Designing a minibinder for a DUF3108 domain-containing protein

The target is a DUF3108 domain-containing protein from Myxococcota.

Target sequence: MTSQQPAPTAATAEPADTLGLHPGETMAFEVHISGVLAGEAQLAVGQPGELEGRQVIVVKSRAATAGAAALIKQISDEATSVIDVGTGRPISLESLIVNSGKRTTASAKFAGGIAEVTYQRPTDAQPRTQKINFGNVVVNDAHTAMAQLRGWKATRGATRTVFVIGGRRLWRIDVTYAGEQTIGGTLGNRRAIMFEGKSYRAKPNMTIESNKPARTFTVWLSDDADRVPLKVTASTELGEITMDLTDYAR

Starting binder: SKIPIVIAIYAVAIIYLLDGGGENAEKLIRLASRIMASGSVTDEEMRELRRLLEAVEEDYDNDDDDD

Co-folded model of the target and the binder:
Amino acid sequence: MTSQQPAPTAATAEPADTLGLHPGETMAFEVHISGVLAGEAQLAVGQPGELEGRQVIVVKSRAATAGAAALIKQISDEATSVIDVGTGRPISLESLIVNSGKRTTASAKFAGGIAEVTYQRPTDAQPRTQKINFGNVVVNDAHTAMAQLRGWKATRGATRTVFVIGGRRLWRIDVTYAGEQTIGGTLGNRRAIMFEGKSYRAKPNMTIESNKPARTFTVWLSDDADRVPLKVTASTELGEITMDLTDYAR
Amino acid sequence: SKIPIVIAIYAVAIIYLLDGGGENAEKLIRLASRIMASGSVTDEEMRELRRLLEAVEEDYDNDDDDD
């Protein structure tokens, strides 16, 4: 087998997903619960750098209670990812939740098909460690999960399942490319790509916690090369949370 | 008026519900919603809201003890 006709194979190669992150971009969001301002969030993407011979990029986000919710509860969640630029996968994740002065910390290191998660809740006398063996399954943090969605080369009806470590919890997320529409917002009307998702609490063995409810959500990304997150909603029969982009800079 | 406090409790309860909350979060949200719709809150209702909020927070703090 010595044929030198690789061109049809090379010509049929599909473009890989993009990284879904733009160095230097920043985003700000408002969070409303059933139409009432209840929180704020920000996300910042750093410049590429090097860590132990790997090209990396740092992404940092913060979410906090604001408006009406802050009257009785001061909750903030900060998360910092170190992401491998070549694979788009997390190397490490550090997160801190502060709830009325009570701290929950979590860190995860991703290597060798294993995520090693160390966390400490306010009630823990010492940190707890667990391992999540994901083998060849792709496991993300929240930053890389959104980046995967932004970089996903998909057509309407395509589906993808991702696993996400958020704080001290593991989630399974099933996402469908649902279509395109124009949406309004503080930044004007924008054409958007709409994704519908279902999220499930998952155990470290990657199975769903069946005693926890599934949640549905919708994500709108700008329908342009930047794929900027414009809006996220999660609805239940008891209420709705929305996160709306209020500022974007690159 | 204490209605702004009820709205704040409702908002916090929705956050807990979406983060895997259970029966206590649902009860809290339903009570808060009923009060918001009526436009007034009694002292008894406020005590129950606060009791439920504490129960929701305790449920959240203990959630990781199961496999």

Every structure and effect described here comes from computer prediction rather than measurement.

1. We first model E57→K, and it appears to impair binding severely. In the starting binder, our baseline, E57 on helix 3 forms a salt bridge with the target's K73. Lysine puts like charges together, which may be why the variant has no reliable bound arrangement. We keep E57.

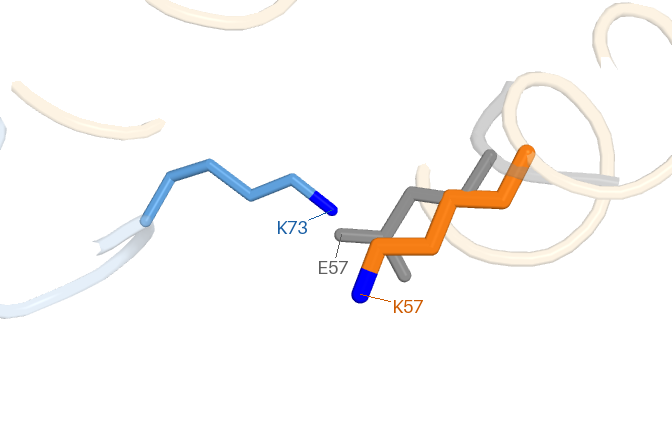
E57→K beside target K73, with the old side chain gray, the new one orange and target residues blue. Each close-up shows one of several predicted models, with close polar atoms joined by dashes; the text counts only contacts that most of the models share.

2. A11→Q makes the binder bind better, by prediction. This alanine on helix 1 simply rests against target I33. Glutamine keeps that contact, reaches target A38 and hydrogen-bonds to the backbone of I33 and V36. Its amide seems well suited to exposed backbone among nonpolar side chains. This design becomes the baseline.

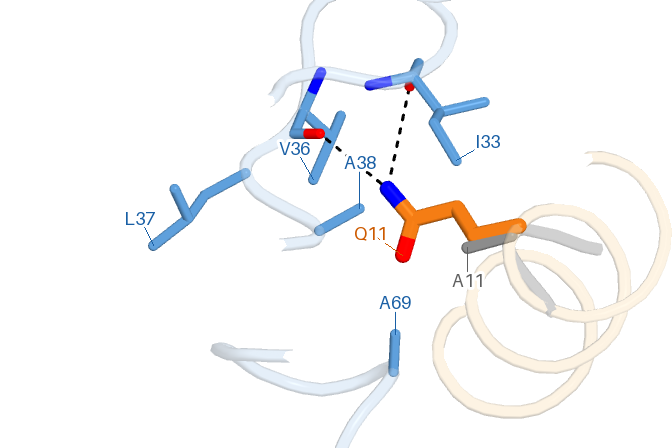
A11→Q with target I33, V36, L37, A38 and A69.

3. If we introduce D63→P, binding is expected to stay about the same. In the binder's acidic tail, D63 forms salt bridges with target R169, R201 and K212. Proline gives them up and leans on target R121, while binder N62 gains a hydrogen bond to target T123. Those bridges appear dispensable, but the baseline stays.

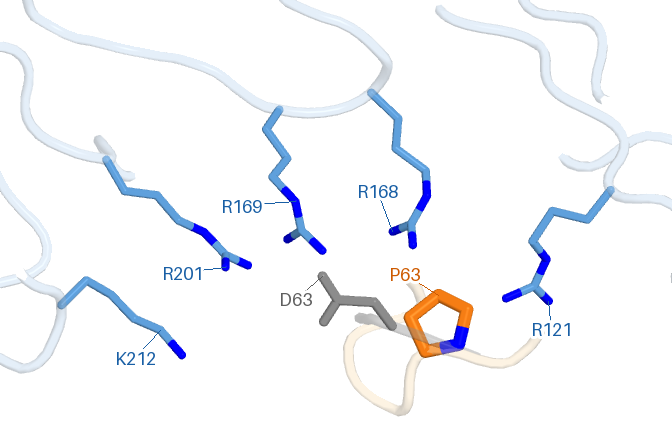
D63→P with target R121, R168, R169, R201 and K212.

4. Between the baseline and the L18→Y variant, the better predicted binder is the variant. L18, on helix 1, lies against target R215 and I241. Tyrosine keeps both, extends to A234 and T236, and hydrogen-bonds to the target backbone from A234 to T236. A long side chain with a polar end plausibly suits this strand surface. We carry Y18 forward.

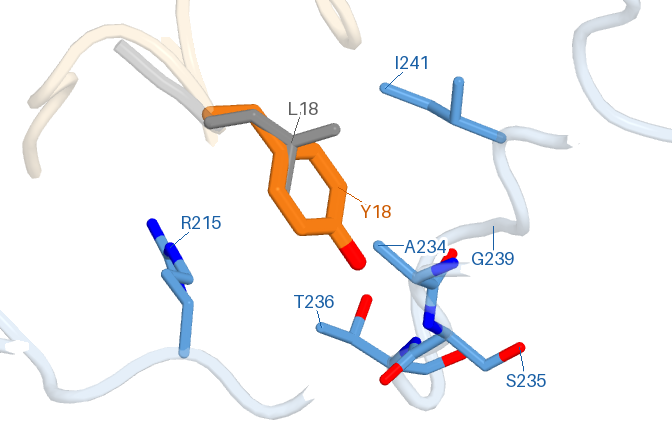
L18→Y with target R215, A234, S235, T236, G239 and I241.

5. The A8→G variant is predicted to have higher affinity. On helix 1, A8 presses against target A68 and I72, which glycine only grazes. Meanwhile, binder I7 gains contact with target A68, and binder Q11 bonds to the backbone of target A69. Glycine usually destabilizes a helix, but here losing the methyl group may let the neighbors settle better. G8 joins the baseline.

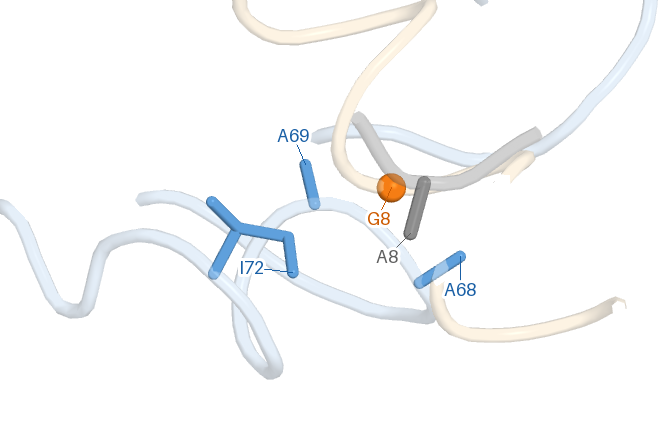
A8→G with target A68, A69 and I72.

6. Next we model E57→W, which appears to weaken binding. Tryptophan hardly meets target K73, and the salt bridge is gone. With the lysine result, this suggests that charge matters here: removing the acid costs something, and reversing it costs more. E57 stays.

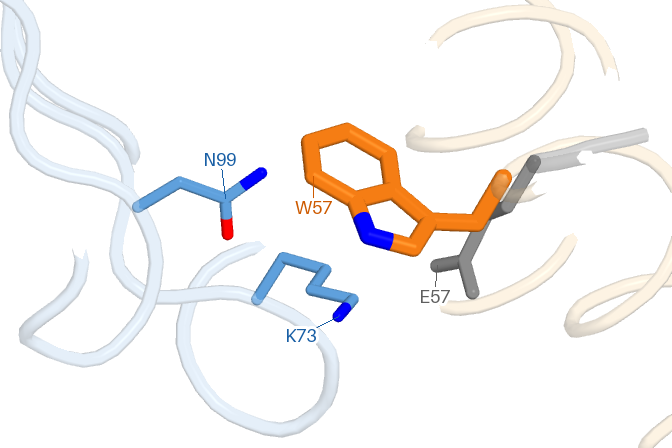
E57→W with target K73 and N99.

7. I15→M makes no real difference to predicted binding. Both side chains reach from helix 1 to target I33, and methionine also touches target T65. Either hydrophobic residue seems adequate, so the baseline keeps I15.

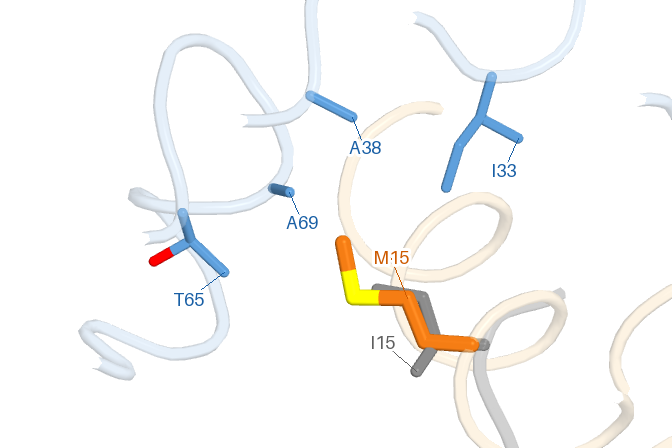
I15→M with target I33, A38, T65 and A69.

8. With I7→P, binding is expected to weaken sharply. I7 sits against target A68, whereas the variant cannot be placed on the target with confidence. Proline lacks the backbone NH that a helix needs, so it may distort helix 1, which carries most of the interface. We keep I7.

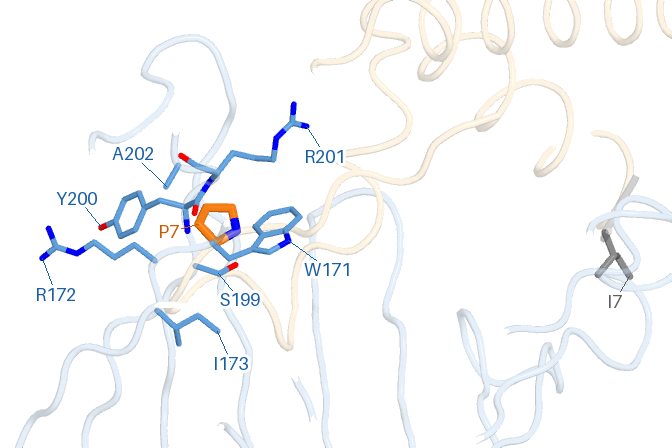
I7→P laid onto the baseline's pose, with target W171, R172, I173, S199, Y200, R201 and A202.

9. Comparing G20→W with the baseline, the prediction favors the baseline by far. G20, in the loop after helix 1, just brushes target R201, K212 and P213. With tryptophan, no dependable complex emerges. The loop may need glycine's flexibility or lack room for a side chain. G20 stays.

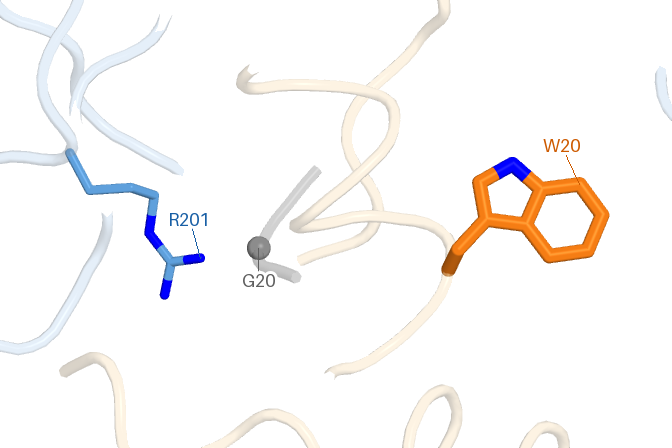
G20→W laid onto the baseline's pose, with target R201.

10. The D64→Y variant is predicted to preserve affinity. This tail aspartate forms a salt bridge with target R168, and tyrosine instead lies against R168 and R121. An aromatic ring can sit comfortably along an arginine, so the exchange may be an even one. The baseline is unchanged.

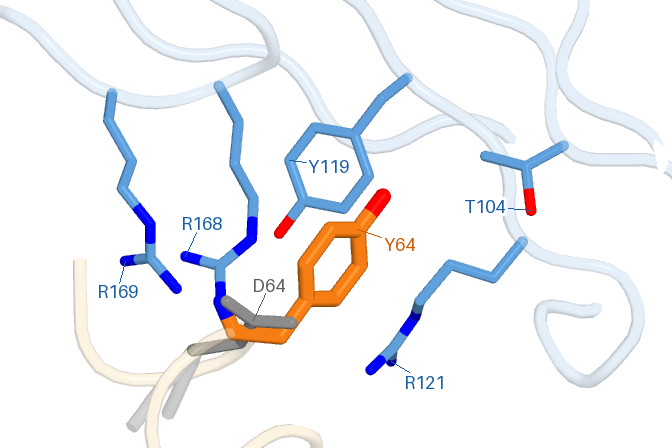
D64→Y with target T104, Y119, R121, R168 and R169.

11. Now we model Y18→T, and binding appears much weaker. Tyrosine covers target R215, A234, S235, T236 and I241, while threonine only skims R215 and T236. The binder shifts, and its I7 loses target A68. Threonine is probably too short to anchor this end of the helix, and its branched shape is less favorable in helices. We keep Y18.

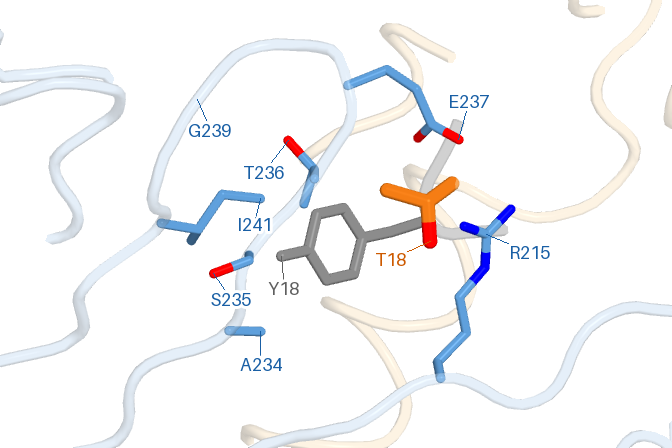
Y18→T with target R215, A234, S235, T236, E237, G239 and I241.

12. E26→A makes predicted binding far worse. E26, on helix 2, rests against target L238, as do binder I29 and R30. The alanine variant has no convincing bound position. Glutamate may help enclose the leucine or support the binder's fold, but that contact alone does not explain so large a loss. E26 stays.

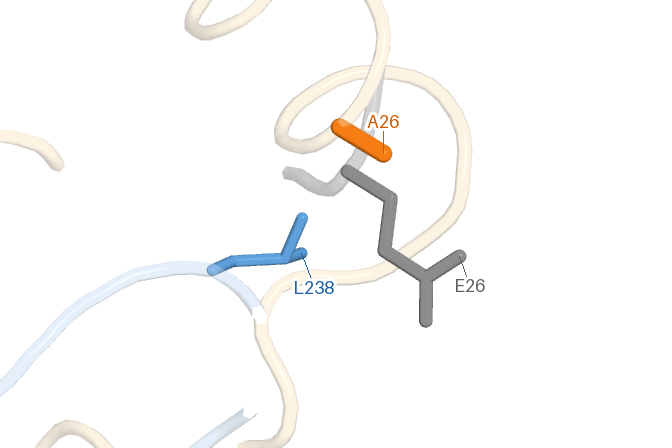
E26→A laid onto the baseline's pose, with target L238.

13. If we introduce G20→D, binding is expected to weaken. Aspartate forms salt bridges with target R201 and K212, which glycine hardly touches. Elsewhere, though, binder D64 loses its bridge to target R168, and binder Y18 loses target S235. As with tryptophan, the cost of replacing glycine may lie in the loop's shape, even when the charges match. We keep G20.

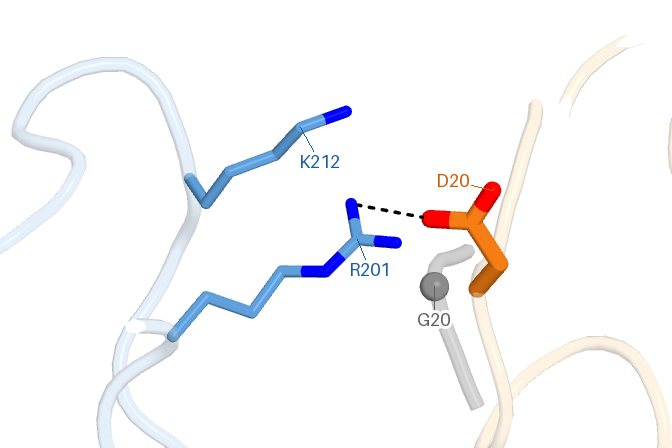
G20→D with target R201 and K212.

14. Of the baseline and the Q11→A variant, the baseline is the better predicted binder. Glutamine here bonds to the backbone of target I33, V36, L37 and A69, while alanine merely touches I33. This reversal supports the reading that those hydrogen bonds matter. Q11 stays.

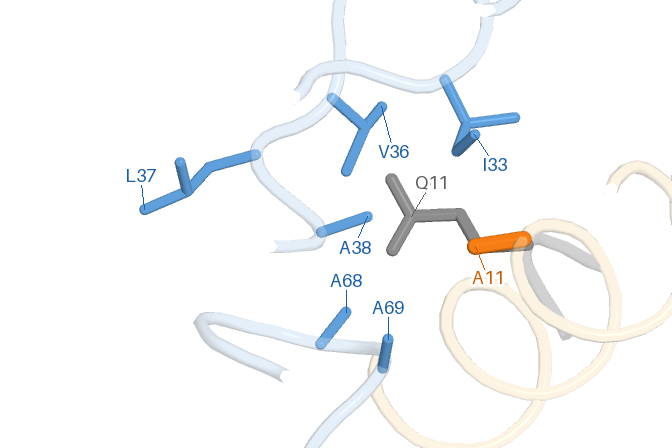
Q11→A with target I33, V36, L37, A38, A68 and A69.

15. The Y10→L variant has a much lower predicted affinity. From helix 1, Y10 hydrogen-bonds to target S34 and the backbone of target L238, linking separate loops. Leucine touches L238 but can make neither bond, and binder I7, I15 and L17 also lose contacts. The tyrosine hydroxyl likely helps position the whole helix. We keep Y10.

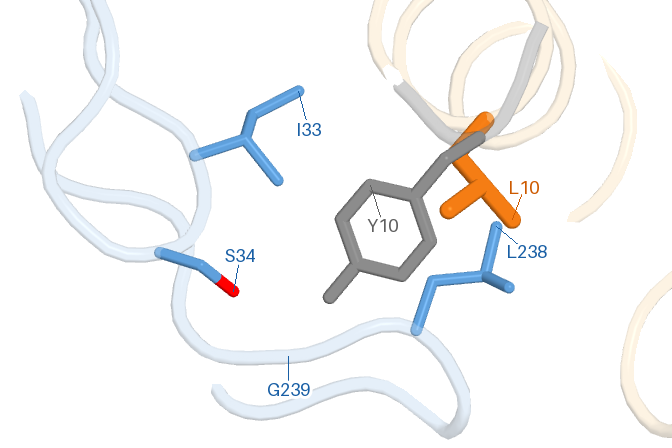
Y10→L with target I33, S34, L238 and G239.

16. When we model Q11→F, binding appears greatly impaired. Phenylalanine contacts target I33, A38 and A69, but cannot make glutamine's hydrogen bonds. It may cover backbone polar groups without giving them a partner, which would explain why it fares worse than alanine. The baseline stands.

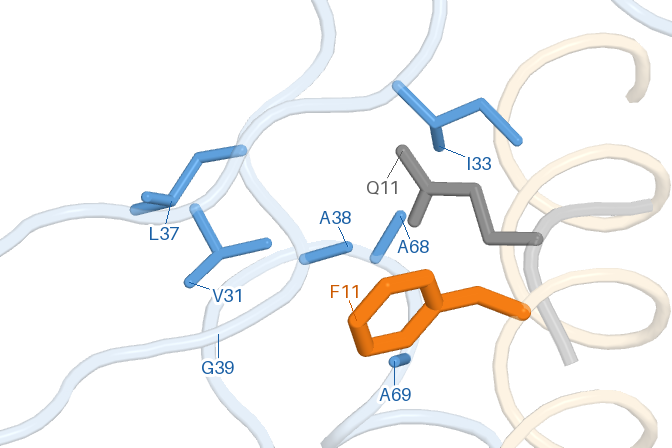
Q11→F with target V31, I33, L37, A38, G39, A68 and A69.

17. Together, I5→K and Y18→Q improve predicted binding. Early in helix 1, I5 is only just in reach of target L71 and I72, whereas lysine lies against I72. Glutamine at 18 gives up most of tyrosine's contacts but keeps target I241, and the backbone of binder G20 gains a hydrogen bond to target K212. Neither mutation is tested alone, so we cannot divide the credit. Both are carried forward.

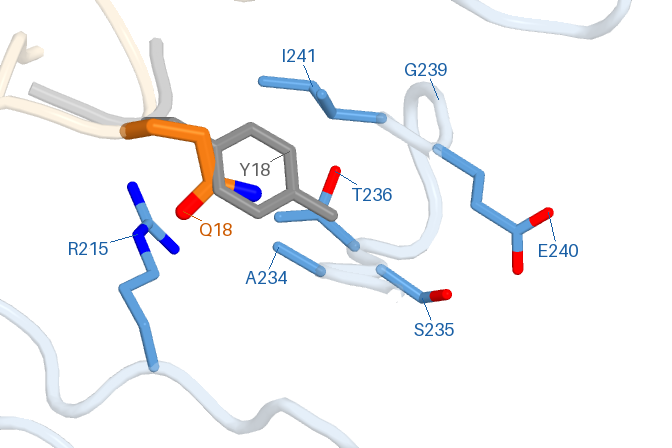
Y18→Q with target R215, A234, S235, T236, G239, E240 and I241.

That design is the best overall. It carries I5→K, A8→G, A11→Q and L18→Q, has a confidently modeled interface, and is predicted to bind far better than the starting binder.

Final binder: SKIPKVIGIYQVAIIYLQDGGGENAEKLIRLASRIMASGSVTDEEMRELRRLLEAVEEDYDNDDDDD

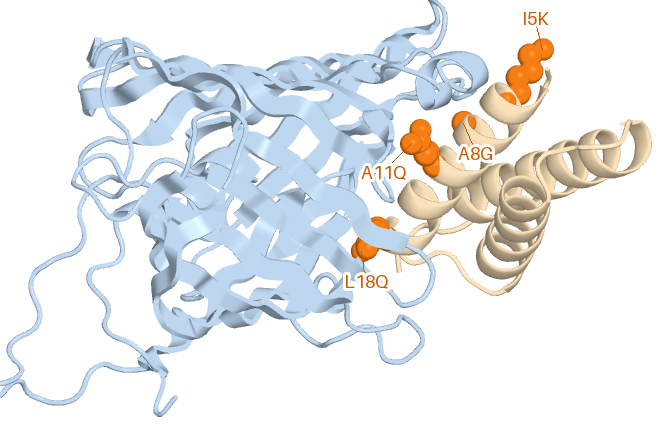
The final complex, with the target pale blue, the binder pale orange and the side chains that differ from the start as orange spheres.

So what does this target want? The predictions favor a binder whose first helix combines nonpolar contact with well-placed hydrogen bonds. Binder I7, I9 and V12 cover the target's helical patch around A68 and I72, with glycine preferred to alanine at 8. I14 and I15 meet target I33, and methionine also serves at 15. The key polar residues are tyrosine at 10, bonding to target S34 and L238, and glutamine at 11, bonding to the target backbone. Position 18 seems to need enough length to reach target I241, as leucine, tyrosine and glutamine do; the best design pairs Q18 with K5.

Beyond that helix, the predictions favor glycine at 20, glutamate at 26 against target L238, and glutamate at 57 opposite target K73. Tail positions 63 and 64 each tolerate losing their charge. The things to avoid are proline at 7, purely nonpolar residues at 10 or 11, short side chains at 18 or 26, added bulk or charge at 20, and loss of the acid at 57, especially to a positive charge.